Our target was a BON domain-containing protein from Pseudomonadota, with this sequence: MQNVEKISNQRRILMFGLVGALVAGCAGGSSSKSTGDYVDDAAVTSKVKTALLKDPVVGGLAIDVDTNKGAVRLSGTAKSETERAKAAELARSVAGVLSVKNDIVVVK

The starting design was a 90-residue minibinder: SFDPKGKTMREIAIGYIELSLDLVEKAKVAKSLKEIDDIEDGMERIENDIANLLRENAGDPENVRLLQIAAKNAGALFSRIRKILKKKLQ

Modelled complex:
């Protein structure tokens, strides 16, 4: 039944879906809003978080990532200075990261 | 309840964040209503999957923490996706 497929809509997604169904093909929507991952702080945060979680050395640490206009701040705890430094190195390697502030605290 | 073999909860959380990042990229280039519908369906599946996993793992604080990280990051990305799609539909 086609109604079953509609059950999957969330209220907020449905609001966009209703408006979107009426307006197709907004020309020029491709954005020169830059290539900038740094202006898309949500994407930068998520890419940094993923890089940290994937790493076998730092992936188990409780590290928080905050990004504001491409400036990344790392906080939380690490078991050694090596792990703290590795986390910052991984963050710097992510596209869209303009700077890294390493506020991770070493706790043995 | 499904297969923990070869996948930790950390890997599962990463997978949902990566799927959400992929949806952002698809939203940037979407041109058809079909593509937009597929993106909206993808977001809903991710939300439902994370909610189900949170219920299944409610007794495991570390797994809940990882799933909450996935939920937080996916939610922020979905907010970005909705802004992109809104501009395309104006």
């Amino acid at each position: 039944m086609q109604n079953v497929e509609k059950i999957s809509n969330q209220r907020r997604i449905l609001m966009f879906g209703l408006v979107g169904a009426l307006v197709a093909g907004c020309a020029g929507g491709s954005s020169s809003k830059s290539t900038g991952d740094y202006v898309d702080d949500a994407a930068v945060t998520s890419k940094v978080k993923t890089a940290l979680l994937k790493d076998p050395v730092v992936g188990g640490l409780a590290i928080d990532v905050d990004t504001n206009k491409g400036a990344v701040r790392l906080s939380g705890t690490a078991k050694s200075e090596t792990e703290r430094a590795k986390a910052a190195e991984l963050a710097r390697s992510v596209a869209g990261v303009l700077s890294v502030k390493n506020d991770i605290v070493v706790v043995k | 309840s499904f297969d923990p073999k070869g996948k930790t909860m950390r890997e599962i959380a990463i997978g949902y964040i990566e799927l959400s990042l992929d949806l952002v990229e698809k939203a940037k280039v979407a041109k058809s209503l079909k593509e937009i519908d597929d993106i909206e369906d993808g977001m809903e599946r991710i939300e439902n999957d994370i909610a189900n996993l949170l219920r299944e793992n409610a007794g495991d604080p570390e797994n809940v923490r990882l799933l909450q990280i996935a939920a937080k990051n996916a939610g922020a990305l979905f907010s970005r996706i909705r802004k992109i799609l809104k501009k395309k539909l104006q």

The structures and binding effects that follow, however plausible, were computed rather than measured.

The first step put tyrosine in place of Lys88, in the binder's third helix, where the lysine had no lasting contact with the target. After this change, the predicted affinity was about the same. The binder shifted on the target, but the tyrosine found no partner either. The starting design remained the template, meaning the best design so far, on which each new change was made.

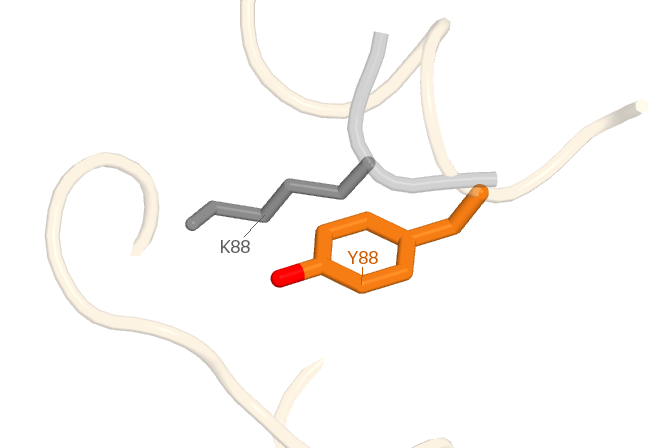
Tyrosine (orange) in place of binder Lys88 (gray), with no target residue (blue in these close-ups) near enough to draw. The close-ups each come from a single predicted structure, whose polar contacts are dashed; only those that persist from model to model count as bonds in the text.

Next came aspartate in place of Leu21, in the first helix. That leucine had rested against the target's Ala43, Ser46 and Lys47. With this change applied, contact with the target was expected to weaken greatly. No reliable bound arrangement emerged, so there were no new contacts to inspect. Burying a charge is costly, and a short, charged side chain was probably a poor substitute for leucine's nonpolar bulk. The leucine stayed.

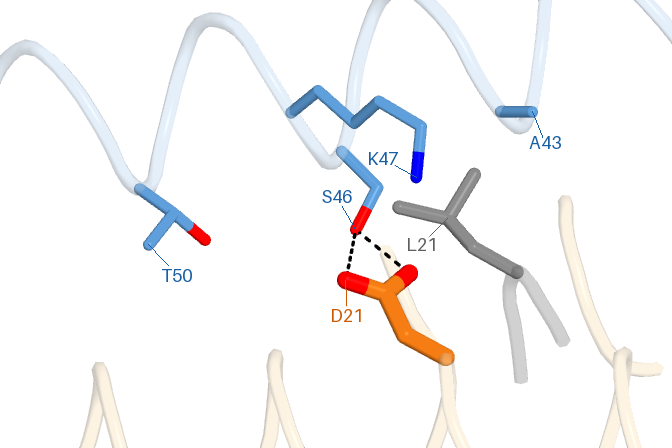
Aspartate in place of binder Leu21, with the target's Ala43, Ser46, Lys47 and Thr50.

The third step put leucine in place of Lys86, a third-helix residue that had not engaged the target. After this change, the binder was predicted to bind more tightly, and it became the template. Its placement shifted, yet the leucine made no consistent contact, so the contacts did not explain the gain. An indirect effect on the helix or its packing was one possibility.

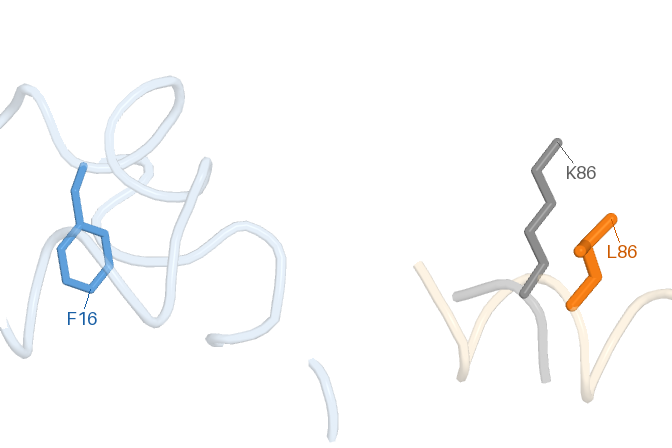
Leucine in place of binder Lys86, with the target's Phe16.

With Leu86 carried forward, the next change was leucine in place of Glu40, in the second helix, where the glutamate had no regular partner on the target. The modelled association was on par with the template's. In a shifted pose, the leucine lay against the target's Arg12, Met15 and Phe16. That largely nonpolar contact looked chemically reasonable, but it brought no clear benefit and was not kept.

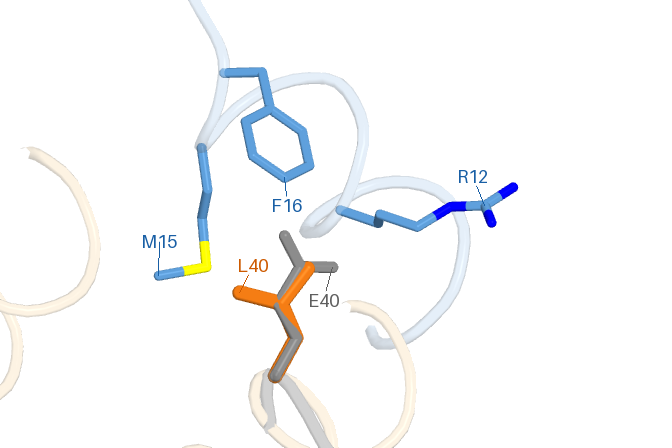
Leucine in place of binder Glu40, with the target's Arg12, Met15 and Phe16.

Then came proline in place of Leu21, the first-helix residue that sat against the target's Ala43, Ser46 and Lys47. Under this change, the computed interface became much weaker, and the binder could not be placed with confidence. Proline lacks the backbone hydrogen that a helix uses for bonding, so it may have distorted the helix as well as removing the leucine's packing. The template stood.

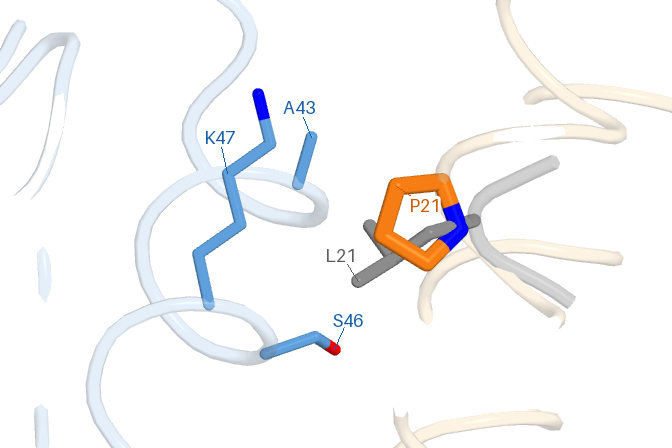
Proline in place of binder Leu21, overlaid on the earlier pose beside the target's Ala43, Ser46 and Lys47.

The sixth step put aspartate in place of Gly42, a second-helix position with no stable target contact. Afterward, the predicted affinity was essentially unchanged. The pose moved, but the aspartate stayed out of the interface, which probably explained why the added charge mattered so little. The change was set aside.

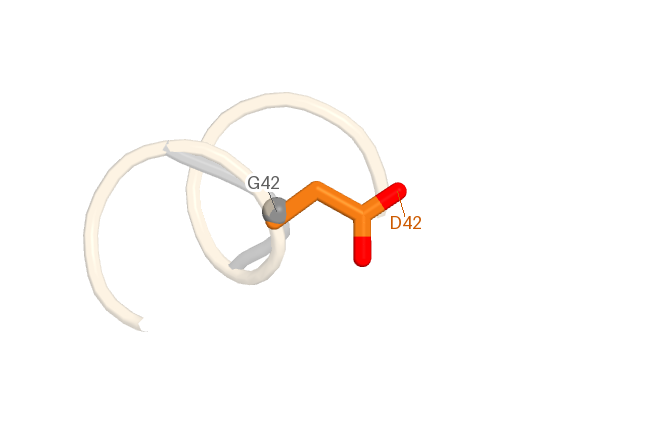
Aspartate in place of binder Gly42, with no target residue close enough to show.

The following step put asparagine in place of Leu21, again the binder's contact with target Ala43, Ser46 and Lys47. With asparagine there, binding was expected to weaken sharply, and no trustworthy pose was found. Asparagine is neutral, so charge alone could not account for the results at this position. What aspartate, proline and asparagine shared was the loss of a sizeable nonpolar side chain, the likeliest common cause. Leu21 was retained.

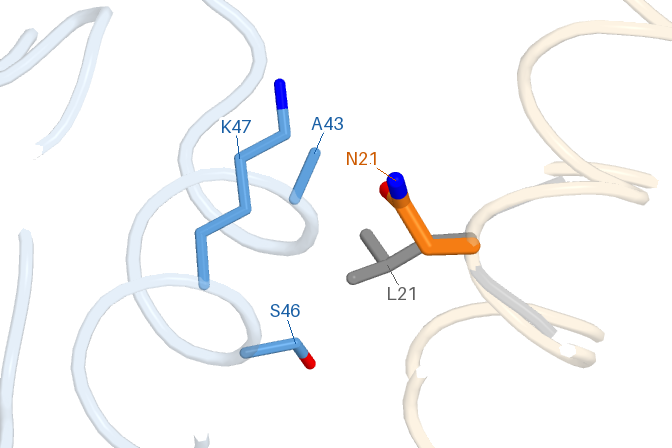
Asparagine in place of binder Leu21, overlaid on the earlier pose beside the target's Ala43, Ser46 and Lys47.

The eighth step put histidine in place of Asn73, in the third helix. The asparagine had touched the target's Ser46 and formed a hydrogen bond with it. After this change, the binder was predicted to hold on more tightly, and this design became the template. The histidine kept that hydrogen bond while lying against target Thr45, Ser46 and Lys49. Its ring plausibly covered more surface while still satisfying the serine's hydroxyl.

The binder also resettled. Its Arg10 gained a hydrogen bond to the backbone of target Leu53 and contact with Gly59, and its Arg65 bonded to the backbone of target Leu61. Meanwhile, binder Ile17 lost touch with target Ser46. Some of the benefit may therefore have come from the new seating.

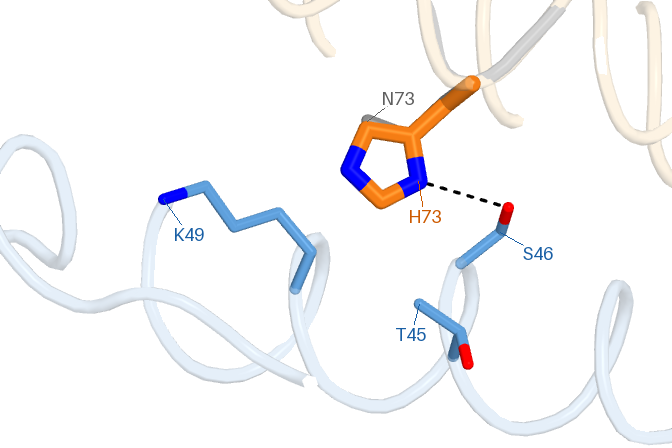
Histidine in place of binder Asn73, with the target's Thr45, Ser46 and Lys49.

On the template now carrying His73 and Leu86, the next change was asparagine in place of Glu44, a second-helix residue without a persistent target contact. The computed association roughly matched the template's. Although the pose shifted, the asparagine also went unpartnered, suggesting that the interface did not rely on this charge. The glutamate stayed.

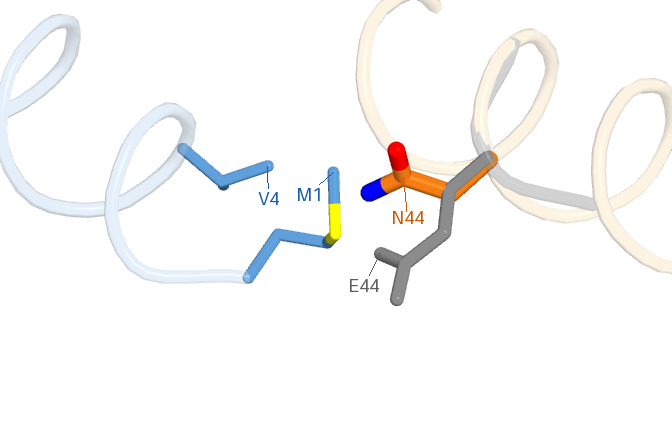
Asparagine in place of binder Glu44, with the target's Met1 and Val4.

Then came phenylalanine in place of Arg65, in the third helix. The arginine had leaned on Leu61, in a target loop, and hydrogen-bonded to its backbone. Under this change, the modelled interface became neither stronger nor weaker. The ring still met Leu61 but could not make the bond, and binder Arg10 now touched that leucine too. Extra packing may have offset the loss. The template was unchanged.

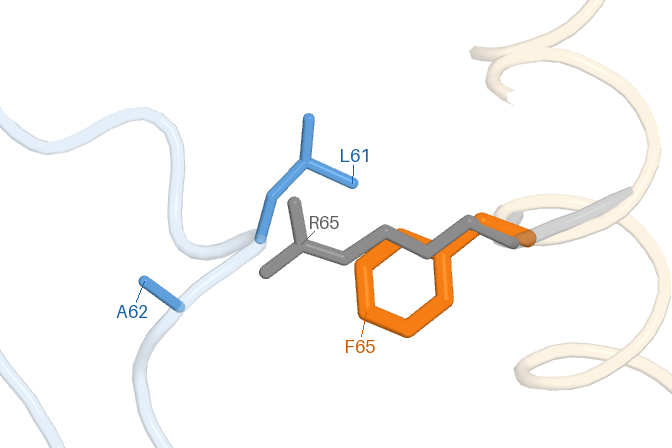
Phenylalanine in place of binder Arg65, with the target's Leu61 and Ala62.

One position along, tyrosine went in place of Leu66, which also lay against the target's Leu61. After the change, the predicted affinity was much the same. Tyrosine preserved that contact, so either side chain apparently served. Elsewhere, binder Asp37 gained a salt bridge to target Arg12, while binder Arg10 lost its hydrogen bond and packing with target Gly59. These may have balanced out, and the change was dropped.

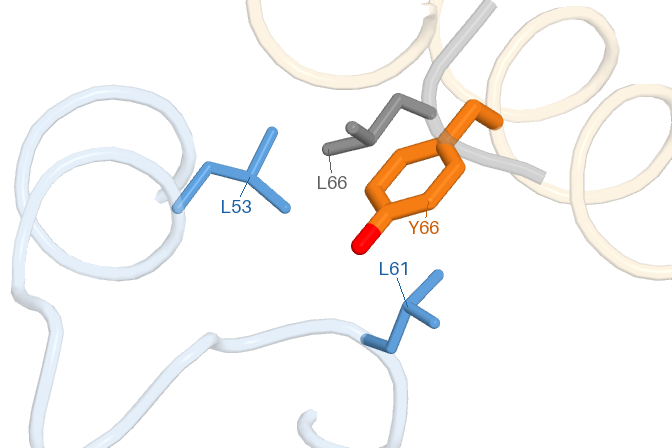
Tyrosine in place of binder Leu66, with the target's Leu53 and Leu61.

The twelfth step put histidine in place of Leu77, a third-helix residue nestled against the target's Ala42, Ala43 and Ser46. With this change applied, the hold on the target was expected to weaken. The histidine still touched Ala42 and formed a hydrogen bond to Ser46, but gave up the close packing with Ala43 and Ser46. Alanine's methyl groups probably suited leucine better than a polar ring.

The shifted pose may also have contributed. Binder Ile14 and Ile17 gained contact with target Thr50, and Ile17 with Ser46. But binder Arg10 and Glu18 lost their packing with target Gly59 and Thr50, respectively, and binder Arg65 lost its bond to target Leu61. Leu77 stayed.

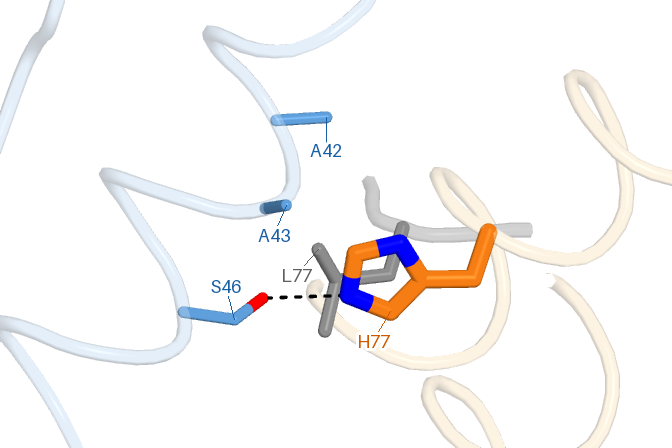
Histidine in place of binder Leu77, with the target's Ala42, Ala43 and Ser46.

Next was phenylalanine in place of Leu33, a second-helix residue with no sustained hold on the target. After this change, the binder was predicted to bind as before. The pose moved, but the larger ring found nothing firm to rest on, and it was not adopted.

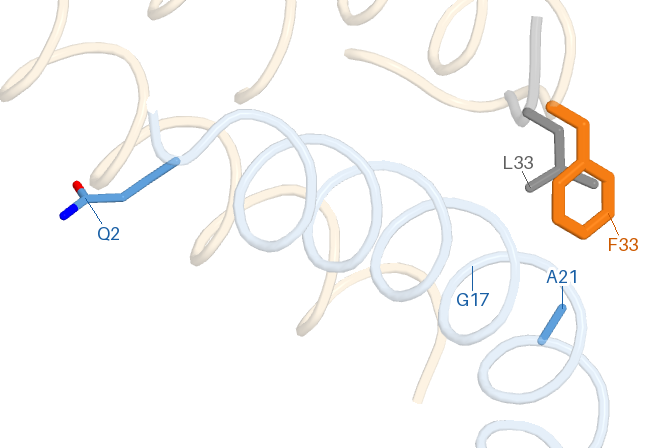
Phenylalanine in place of binder Leu33, with the target's Gln2, Gly17 and Ala21.

The fourteenth step put lysine in place of Glu40, which in this template only grazed the target's Arg11 and Leu14. The modelled association was level with the template's. The lysine made no lasting contact in the shifted pose and was not kept. Since neither leucine nor a reversed charge had mattered much here, the position probably contributed little.

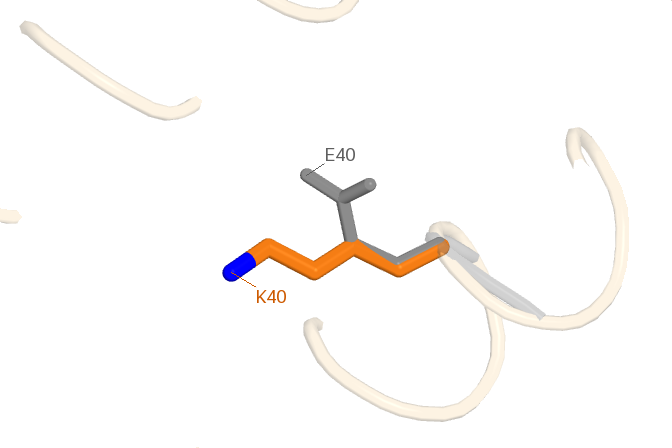
Lysine in place of binder Glu40, with no target residue within drawing range.

Then methionine went in place of Leu33, still a second-helix residue outside the contact surface. Under this change, the computed interface was about as strong as before. The binder moved, but flexible methionine engaged the target no more than phenylalanine had, which presumably explained the similar result. The leucine remained.

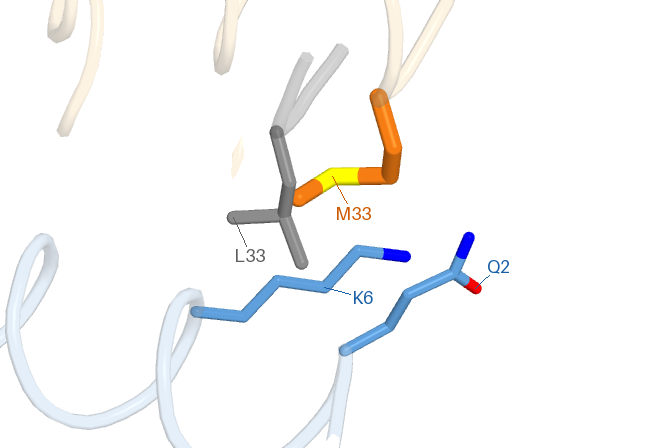
Methionine in place of binder Leu33, with the target's Gln2 and Lys6.

The next step put tryptophan in place of Asp37, a second-helix residue that just brushed the target's Arg11. Afterward, the predicted affinity had hardly moved. The tryptophan settled against target Ile7 and Gln10, while binder Arg10 lost its packing with target Gly59. The new contact may have been worth little, or been cancelled by that loss. The template stood.

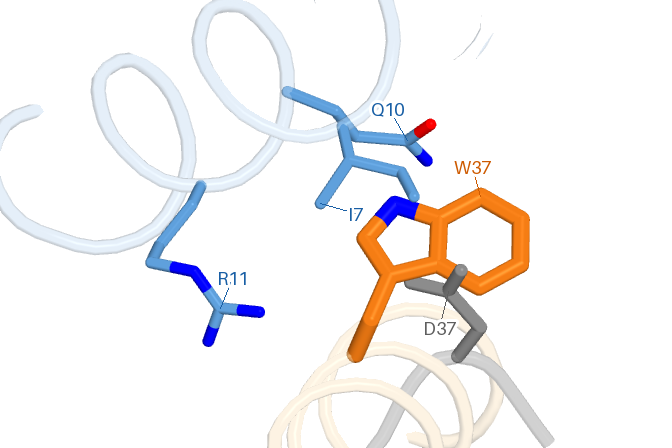
Tryptophan in place of binder Asp37, with the target's Ile7, Gln10 and Arg11.

Back in the third helix, lysine went in place of Arg65, which touched the target's Leu61 and bonded to its backbone. With this change applied, binding was expected to persist at about the same strength. Like phenylalanine, lysine kept the packing without the hydrogen bond, suggesting that the bond was dispensable. Arginine stayed in the template.

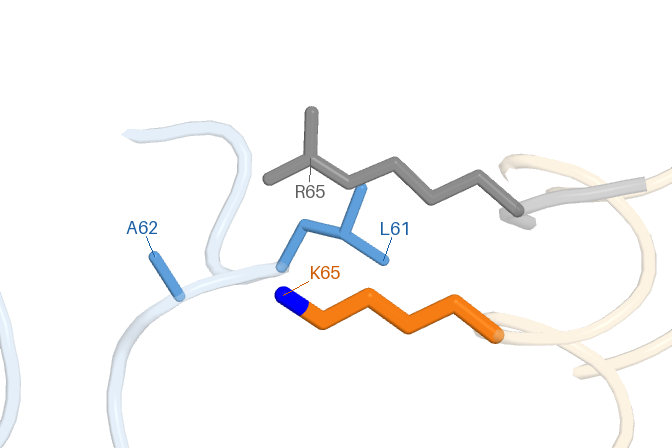
Lysine in place of binder Arg65, with the target's Leu61 and Ala62.

Further along that helix came threonine in place of Arg80, which had lain against the target's Asp40 and formed a salt bridge with it. After this change, the binder was predicted to bind about as tightly. In the shifted pose, threonine met target Tyr38 and Val39 instead. That packing may have compensated, or the salt bridge may have added little, as is common for those exposed to water. The change was not carried forward.

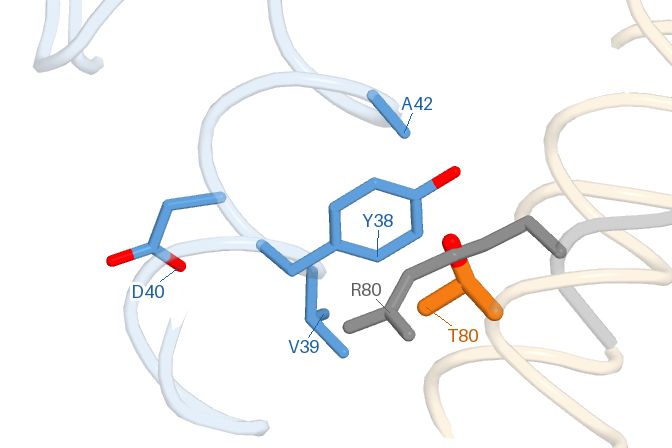
Threonine in place of binder Arg80, with the target's Tyr38, Val39, Asp40 and Ala42.

The nineteenth step put methionine in place of Gln90, at the binder's tail, which had no settled target contact. The computed association was comparable to the template's. The pose shifted, but the methionine also stayed unengaged, probably leaving it little to contribute. The glutamine was retained.

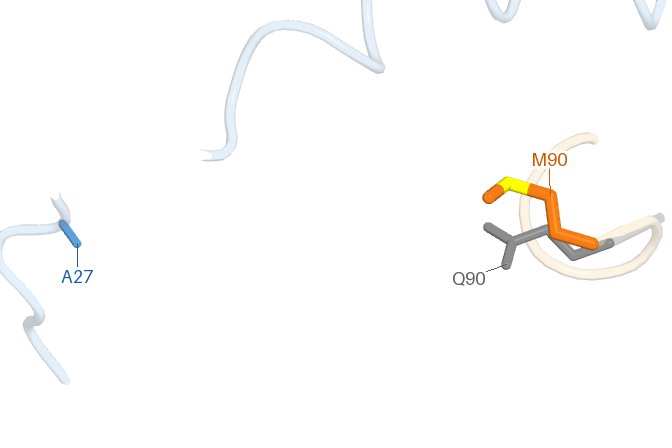
Methionine in place of binder Gln90, with the target's Ala27.

The best design overall thus carried histidine in place of Asn73 and leucine in place of Lys86. It had a confidently modelled interface and was predicted to bind far better than the start.

Its sequence was: SFDPKGKTMREIAIGYIELSLDLVEKAKVAKSLKEIDDIEDGMERIENDIANLLRENAGDPENVRLLQIAAKHAGALFSRIRKILLKKLQ

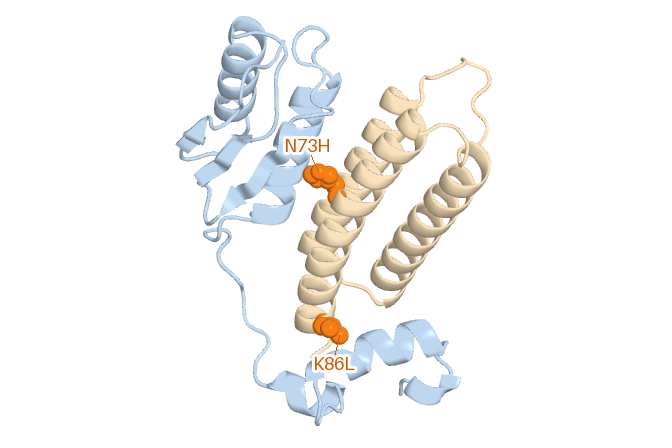
The final complex, with the target pale blue, the binder pale orange, and binder His73 and Leu86 as orange spheres.

So what did this target want? The predictions favored a binder whose first and third helices covered the target helix running from Ala42 to Lys54. At the center, they favored nonpolar side chains at binder positions 21 and 77, where leucines covered the patch around target Ala43 and Ser46. At binder position 73 they preferred histidine, which combined a hydrogen bond to Ser46 with broader packing. They also preferred leucine to lysine at position 86, for reasons the contacts left open.

Around that center, binder Ile14 lay against target Leu53 and Lys54, binder Ile69 met target Lys49, binder Glu18 paired with target Lys54, and binder Arg10 bonded to the target backbone at Leu53 and Gly59. None of these was varied, so their requirements remained untested. Binder positions 65 and 66 tolerated the replacements that kept contact with target Leu61, and position 80 could do without its salt bridge.

The predictions argued most strongly against short polar residues or proline at binder position 21, and also against histidine at 77, even with its new hydrogen bond. They offered no clear reward for adding nonpolar contacts from the second helix, and instead favored preserving the close fit around the target's Ser46.